The target is a bacterial cold shock domain-containing protein, or possibly one domain of it. The site spans several loops, the adjoining strands and a short helical segment, and the binder is an antibody Fv.

Target sequence: MQNGTVTDFDADRGWGTIRDDVKMHEYFFHCTAIADGSRFIEVGAPCTFVLAPGHGGRFEATDVNSRVAR

Starting design: VH: QVQLVQSGAEVKKPGSSVKVSCKASGYTFTDYPIEWVRQAPGQGLEWMGIIFVGYGIPDYNQRFKGRVTITADESTSTAYMELSSLRSEDTAVYYCARNTIPGTQAGSLWGQGTLVTVSS VL: DIVMTQTPLSLSVTPGQPASISCRSSQSVVSSQGRTFLHWYLQKPGQSPQLLIYEASNRFSGVPDRFSGSGSGTDFTLKISRVEAEDVGVYYCMQALLIPVTFGQGTKLEIK

Modelled complex:
Amino acid sequence: MQNGTVTDFDADRGWGTIRDDVKMHEYFFHCTAIADGSRFIEVGAPCTFVLAPGHGGRFEATDVNSRVAR
Amino acid sequence: QVQLVQSGAEVKKPGSSVKVSCKASGYTFTDYPIEWVRQAPGQGLEWMGIIFVGYGIPDYNQRFKGRVTITADESTSTAYMELSSLRSEDTAVYYCARNTIPGTQAGSLWGQGTLVTVSS
Amino acid sequence: DIVMTQTPLSLSVTPGQPASISCRSSQSVVSSQGRTFLHWYLQKPGQSPQLLIYEASNRFSGVPDRFSGSGSGTDFTLKISRVEAEDVGVYYCMQALLIPVTFGQGTKLEIK
């Protein structure tokens, strides 16, 4: 489990990027990977995530959880 | 002109499958998701699922538990909803819809509806 | 699943009089960032649903200003300041915050 910050999100196409807070590397995620069943997350939101193998052998962010209570 | 045009009415027997099409025109098909909503005669609206066309990822109402498959064909700008193991309670008008206000998922462009009748 | 409960389920309104429809959700439909994912639809007889109000209070393009939406959290209201004959149909609230997207039961509006 890693800590990150959402850096981009397109709600209509359903994809975004999360930057790892330590390594500063960006990872792709799809909104269906947002763990609470919502398909929306704001740019700048602090989150936790898990890396998993994705398309083309690249890691993607999964199990995305906003750290800000709702 | 932006529109969603659905396939025609179908009559099906219990246990079979139906595949309804939704042809999009007048916009970049991959820019917006397509949602599917059904309405049984005299009843309210029931959301079935969505497809994020550009990435090709669907998301489903668990109520249908593996009976629904939503797909899209970019080359023909057409989304599909397939419902398997049909039962009489699946008799409904099936709609496809898309939002026109970015980021809202507030369906504001609707297809004309497709009546699917399931009877023995 | 978020349950959406509308009241009343049926309204009979004299033309020119106001109408009010309540929608209550079983849990908040407001995102952690403060956006309200509550929308209102009208389905006129024989037609596909049409969007009236998005995000609780914003009128969709072409919707007359006699329609207004309000509310927050779990409690929302659609108001029609002066009902006209063309307003007949079934009104639905809908939440789009959490999967599955869910609708209220509908409120049938009739002219009487």

Binder residues carry the prefix H: (heavy chain) or L: (light chain), and target residues have none. Numbering is sequential along each chain and follows no antibody scheme. All structures and effects on binding are computed, not measured, and reflect how a structure prediction model judges the interface.

The first mutant, H:T30V/L:S32T/L:R35W, alters the starting design at H:Thr30, which grazes Arg13, L:Ser32, which rests against Arg70, and L:Arg35, which just reaches Glu42. With these mutations in place, the binder is predicted to underperform the starting design, which remains the working design. No reliable pose emerges, and the loss cannot be assigned to any one mutation.

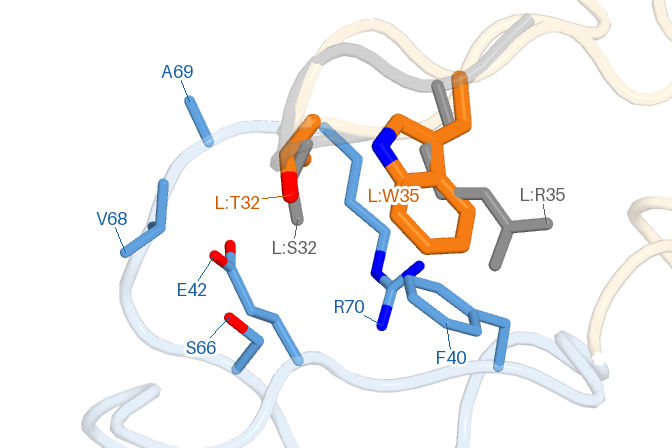
L:S32T and L:R35W near Phe40, Glu42, Val68 and Arg70, with old side chains in gray, new ones in orange and target residues in blue. The close-ups each come from a single predicted structure, whose polar contacts are dashed; some don't hold up in repeat predictions, and the text doesn't count them.

H:P58L replaces a CDR-H2 proline in marginal contact with Thr32. As long as it is included, the binder is expected to trail the working design, and it is dropped. The model cannot place this mutant with confidence. The rigid proline may help position its neighbors H:Ile57 and H:Asp59, which both lie against Thr32.

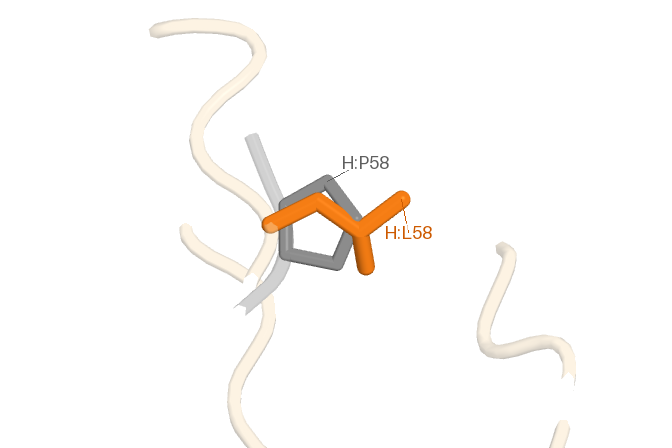
H:P58L laid onto the working design's pose, with no target residue close enough to draw.

L:S32P changes the CDR-L1 serine that meets Arg70. For predicted binding, the mutation is about neutral, and it is not adopted. The proline lies against Val68 instead. H:Asp59 gains a salt bridge with Arg39 and L:Arg35 meets Phe40, while H:Gln105 loses its Arg39 hydrogen bond and Phe40 contact, so the changes may cancel.

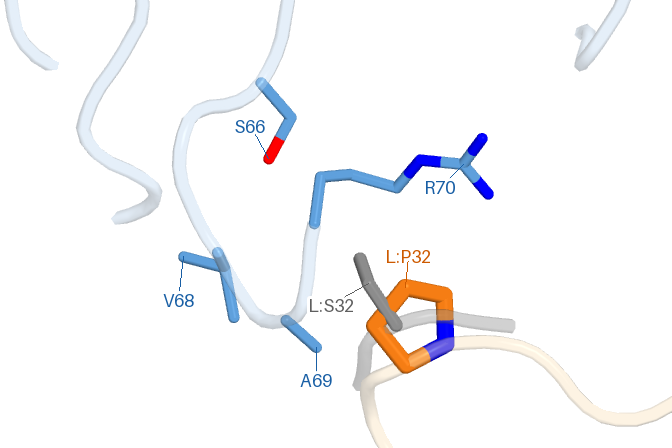
L:S32P beside Ser66, Val68, Ala69 and Arg70.

In H:F52V/L:I99Q, the outgoing phenylalanine sits against Gly14, His30, Cys31 and Arg39, and the outgoing isoleucine touches Arg39 and shares a backbone hydrogen bond with Gly37. The prediction, in short, is likely worse binding, and neither mutation is kept. The pose is uncertain. Valine is plausibly too small to replace the ring, although the polar glutamine could also be responsible.

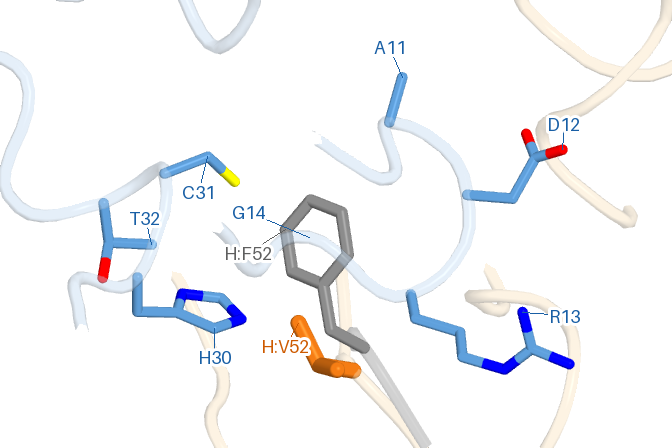
H:F52V laid onto the working design's pose, near Gly14, His30, Cys31 and Thr32.

L:A96S adds a hydroxyl to a CDR-L3 alanine that brushes Arg39 and Phe40. Predicted binding after this mutation is improved, and the mutant becomes the working design. The serine only grazes Arg39, while L:Ile99 now packs against Gly37. A subtle adjustment of the loop is possible, but the serine's own contacts do not explain the gain.

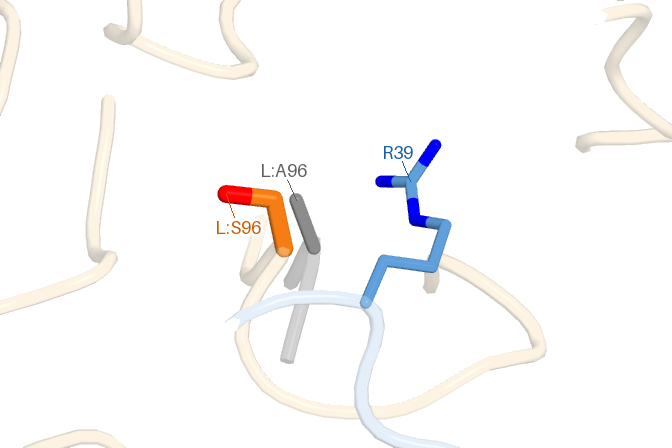
L:A96S beside Arg39.

L:L98V shortens a CDR-L3 leucine that leans on Ser38. This mutant's computed binding is on par with that of the working design, so leucine stays. Valine only skims Asp36, Gly37 and Ser38, and the L:Ile99–Gly37 and H:Phe52–Arg39 packing is lost. New contacts, including a backbone hydrogen bond between L:Leu97 and Arg39, may compensate.

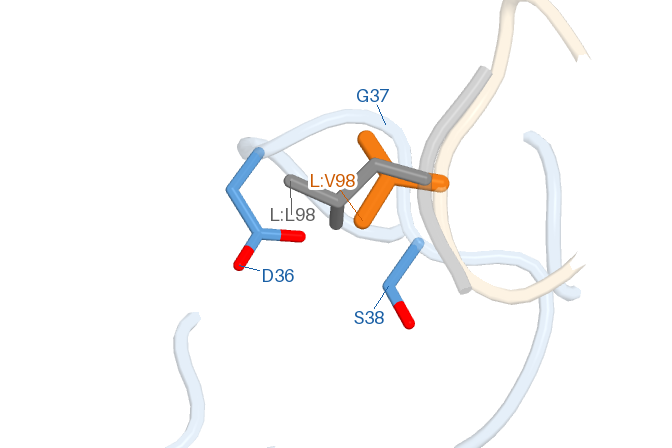
L:L98V beside Asp36, Gly37 and Ser38.

H:G54L/H:N99K replaces a CDR-H2 glycine at the edge of Trp15 and a CDR-H3 asparagine hydrogen-bonded to Asp12. With both in place, the modelled binder appears to match the working design, which stands. H:Leu54 lies against Arg13 and H:Asp59 forms a salt bridge with Arg39, but H:Lys99 finds no steady partner. The gains may offset the lost bond to Asp12.

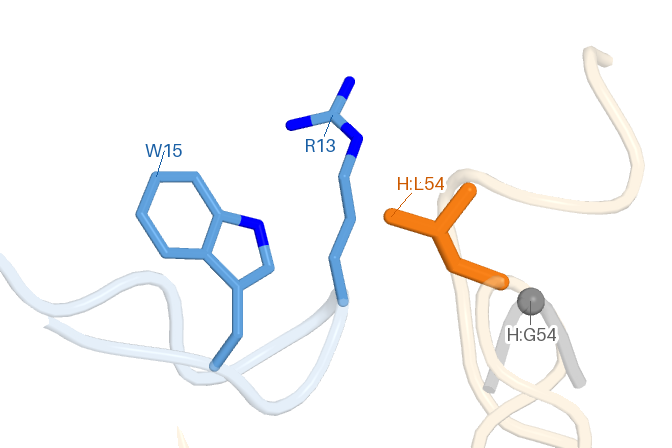
H:G54L beside Arg13 and Trp15.

L:S96W puts tryptophan in place of the serine that grazes Arg39. As long as it is present, the binder is expected to fall far behind the working design, and serine is retained. No dependable pose is found. Since alanine and serine are both accommodated, the position probably lacks room for an indole.

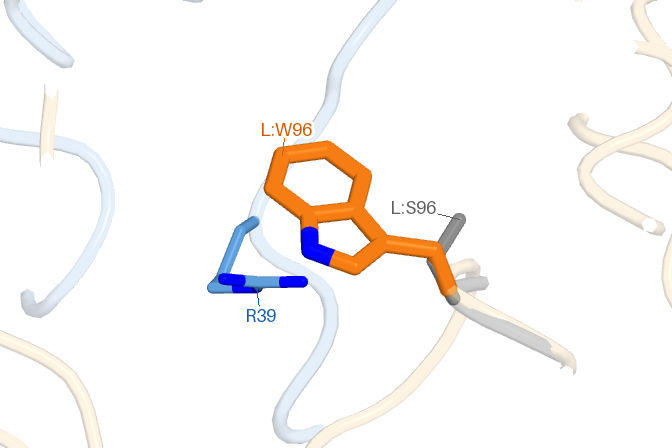
L:S96W laid onto the working design's pose, beside Arg39.

H:G103E changes a CDR-H3 glycine whose backbone hydrogen-bonds to Asp12. For predicted binding, the mutation is strongly detrimental, and it is discarded. The complex cannot be modelled confidently. A carboxylate here may repel Asp12, or the loop may need a conformation that glycine adopts most easily.

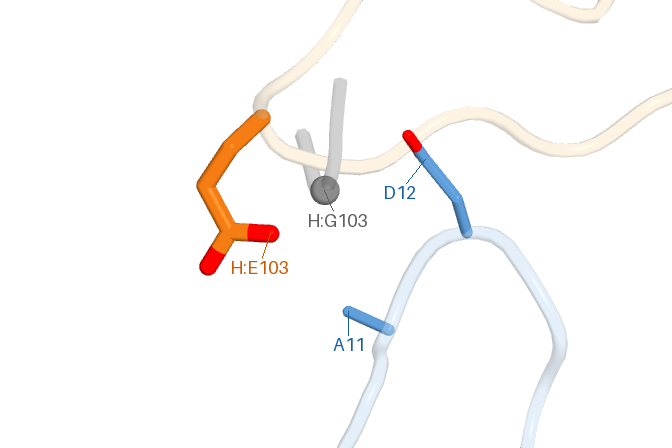
H:G103E near Ala11 and Asp12.

H:F52W/H:Y55L/L:Q33K alters both chains. In the working design, H:Phe52 contacts Gly14, His30, Cys31, Thr32 and Arg39. H:Tyr55 lies against Trp15, Phe28, His30 and His55 and hydrogen-bonds to Glu60, while L:Gln33 touches Glu42. In brief, the model suggests better binding, and all three mutations are carried forward.

H:Trp52 keeps the phenylalanine's partners and adds Arg13. H:Leu55 retains only Phe28 and His30, L:Lys33 stays against Glu42, and H:Ile57 leaves Thr32. The broader ring and a positive charge near Glu42 are both plausible contributors, but neither is isolated.

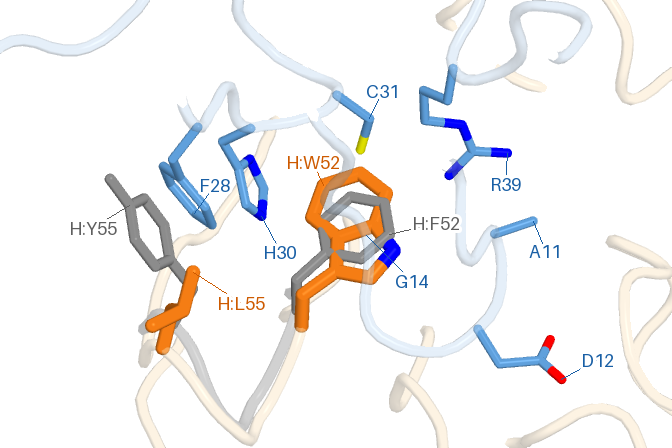
H:F52W and H:Y55L near Gly14, Phe28, His30, Cys31 and Arg39.

H:Y32D/H:D59I replaces a tyrosine lying against Asp12 and an aspartate lying against Thr32. Predicted binding after this pair is greatly reduced, and the working design is unchanged. Without a trustworthy pose, any explanation is tentative: the pair brings a negative charge toward Asp12 and removes one that pairs with Arg39 in some mutants.

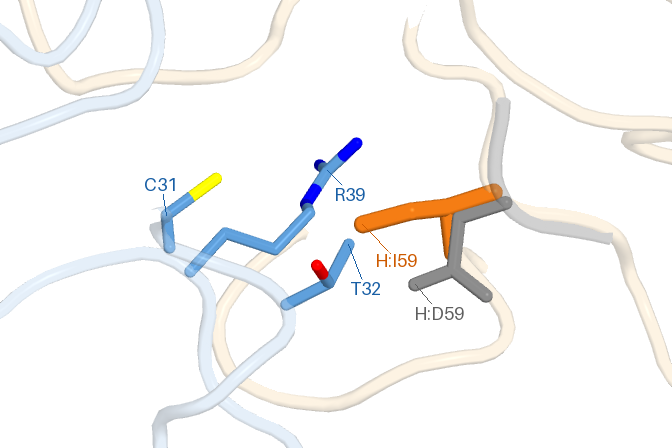
H:D59I laid onto the working design's pose, near Cys31, Thr32 and Arg39.

H:W52F/H:P58A/L:L97Y reverts the tryptophan that spans Arg13, Gly14, His30 to Thr32, and Arg39. It also replaces the proline grazing Thr32 and a leucine skimming Gly37 to Arg39. This mutant's computed binding is far weaker than that of the working design, and it is set aside. H:Phe52 holds only Arg13, Gly14 and Cys31, H:Ala58 has no steady contact, and L:Tyr97 remains peripheral. Reduced packing may contribute, but phenylalanine serves in earlier designs, so the other mutations may matter as much.

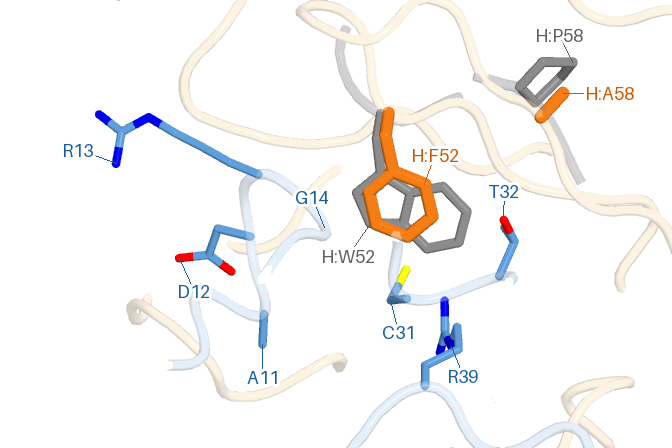
H:W52F and H:P58A with Arg13, Gly14, Cys31, Thr32 and Arg39.

L:L98K introduces a charge where leucine now rests on Gly37 and Ser38. With it in place, the binder is predicted to outbind the working design, and the mutation is kept. Lysine preserves both contacts and adds a salt bridge with Asp36. Elsewhere, L:Ser31 meets Glu42 and the L:Ser96 backbone hydrogen-bonds to Arg39. Unlike valine, lysine seems long enough to maintain the packing while offering a complementary charge.

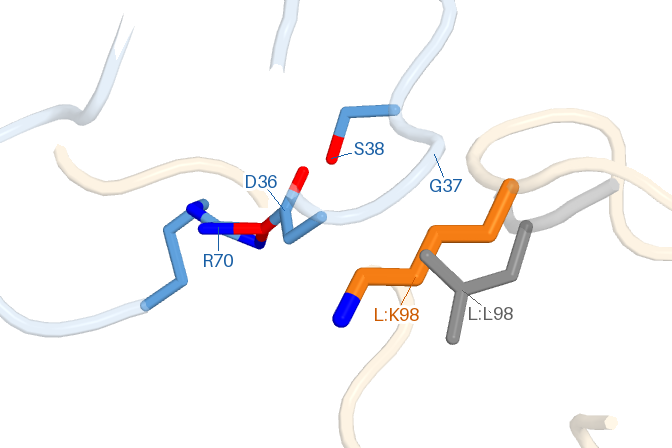
L:L98K with Asp36, Gly37, Ser38 and Arg70.

L:S32P/L:P100Q changes a serine that now only brushes Glu42 and Val68, and a proline with no steady target contact. Predicted binding after these mutations is improved, and both join the working design. L:Pro32 sits against Val68 and Arg70, whereas L:Gln100 has no steady partner. L:Lys98 gains hydrogen bonds to Ser38 and the Asp36 backbone, and the L:Lys33 backbone gains one to Glu42. The L:Lys33–Val43 and L:Ser96–Arg39 hydrogen bonds and the L:Ser31–Glu42 packing are lost. Because L:S32P alone is about neutral in the starting design, the gain may depend on L:P100Q or on the intervening mutations.

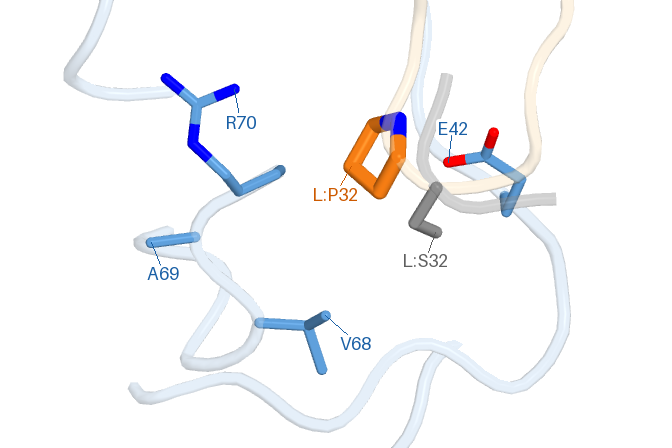
L:S32P with Glu42, Val68, Ala69 and Arg70.

H:P102K/L:P32Q/L:L97N replaces a proline grazing Asp12, the proline against Val68 and Arg70, and a leucine whose backbone pairs with that of Arg39. The prediction, briefly, is likely worse binding, and the mutant is not retained. H:Lys102 still only grazes Asp12, and L:Asn97 keeps the backbone bond. L:Gln32 holds Val68 but not Arg70, and L:Lys98 loses its hydrogen bond to Ser38. These losses may explain the decline, though no single mutation can be blamed.

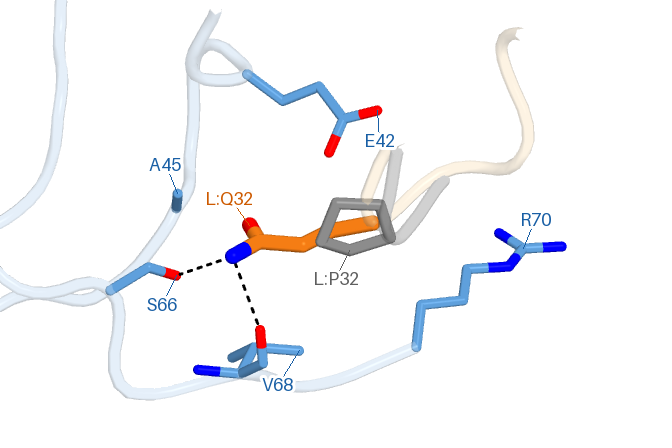
L:P32Q near Glu42, Val68 and Arg70.

The best design overall carries H:F52W/H:Y55L and L:S32P/L:Q33K/L:A96S/L:L98K/L:P100Q. It is predicted to bind far better than the starting design, with a confidently modelled interface.

Final design: VH: QVQLVQSGAEVKKPGSSVKVSCKASGYTFTDYPIEWVRQAPGQGLEWMGIIWVGLGIPDYNQRFKGRVTITADESTSTAYMELSSLRSEDTAVYYCARNTIPGTQAGSLWGQGTLVTVSS VL: DIVMTQTPLSLSVTPGQPASISCRSSQSVVSPKGRTFLHWYLQKPGQSPQLLIYEASNRFSGVPDRFSGSGSGTDFTLKISRVEAEDVGVYYCMQSLKIQVTFGQGTKLEIK

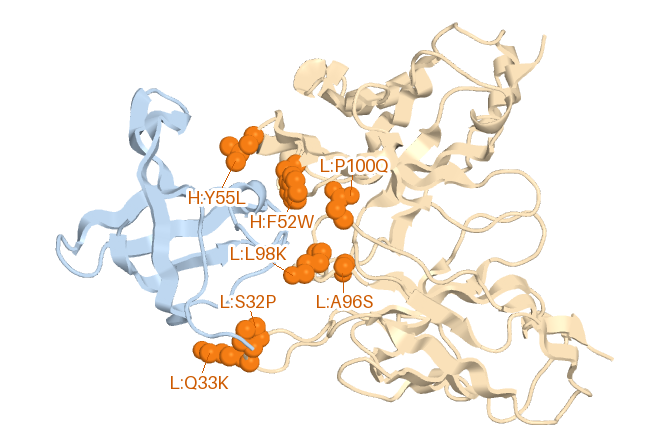
The whole final complex, with the target in pale blue, the binder in pale orange and side chains that differ from the start as orange spheres.

On the heavy chain, the predictions favor a large aromatic at H:52, against Arg13, His30 to Thr32, and Arg39. A hydrophobic residue at H:55 accompanies it over Trp15 and Phe28, although Trp and Leu are supported here only as a set with L:Lys33. Asp12 is held by uncharged partners, with packing from H:Tyr32 and H:Pro33 and hydrogen bonds from H:Asn99 and the H:Gly103 backbone. The acidic H:Asp31 and H:Glu35, neither of them varied, pair with Arg13 and Arg39.

On the light chain, the clearest predicted gains come from a small serine at L:96 and a lysine at L:98 that reaches Asp36. Beside them, the backbones of L:Leu97 and L:Ile99 pair with Arg39 and Gly37. CDR-L1 covers Phe40, and the favored combination places L:Lys33 at Glu42 and L:Pro32 at Val68 and Arg70.

The predictions argue against bulk at L:96, glutamate at H:103 and leucine in place of H:Pro58. Less directly, since the evidence comes from combined mutations, they also disfavor shrinking H:52, placing an acid at H:32 beside Asp12, and removing the acid at H:59.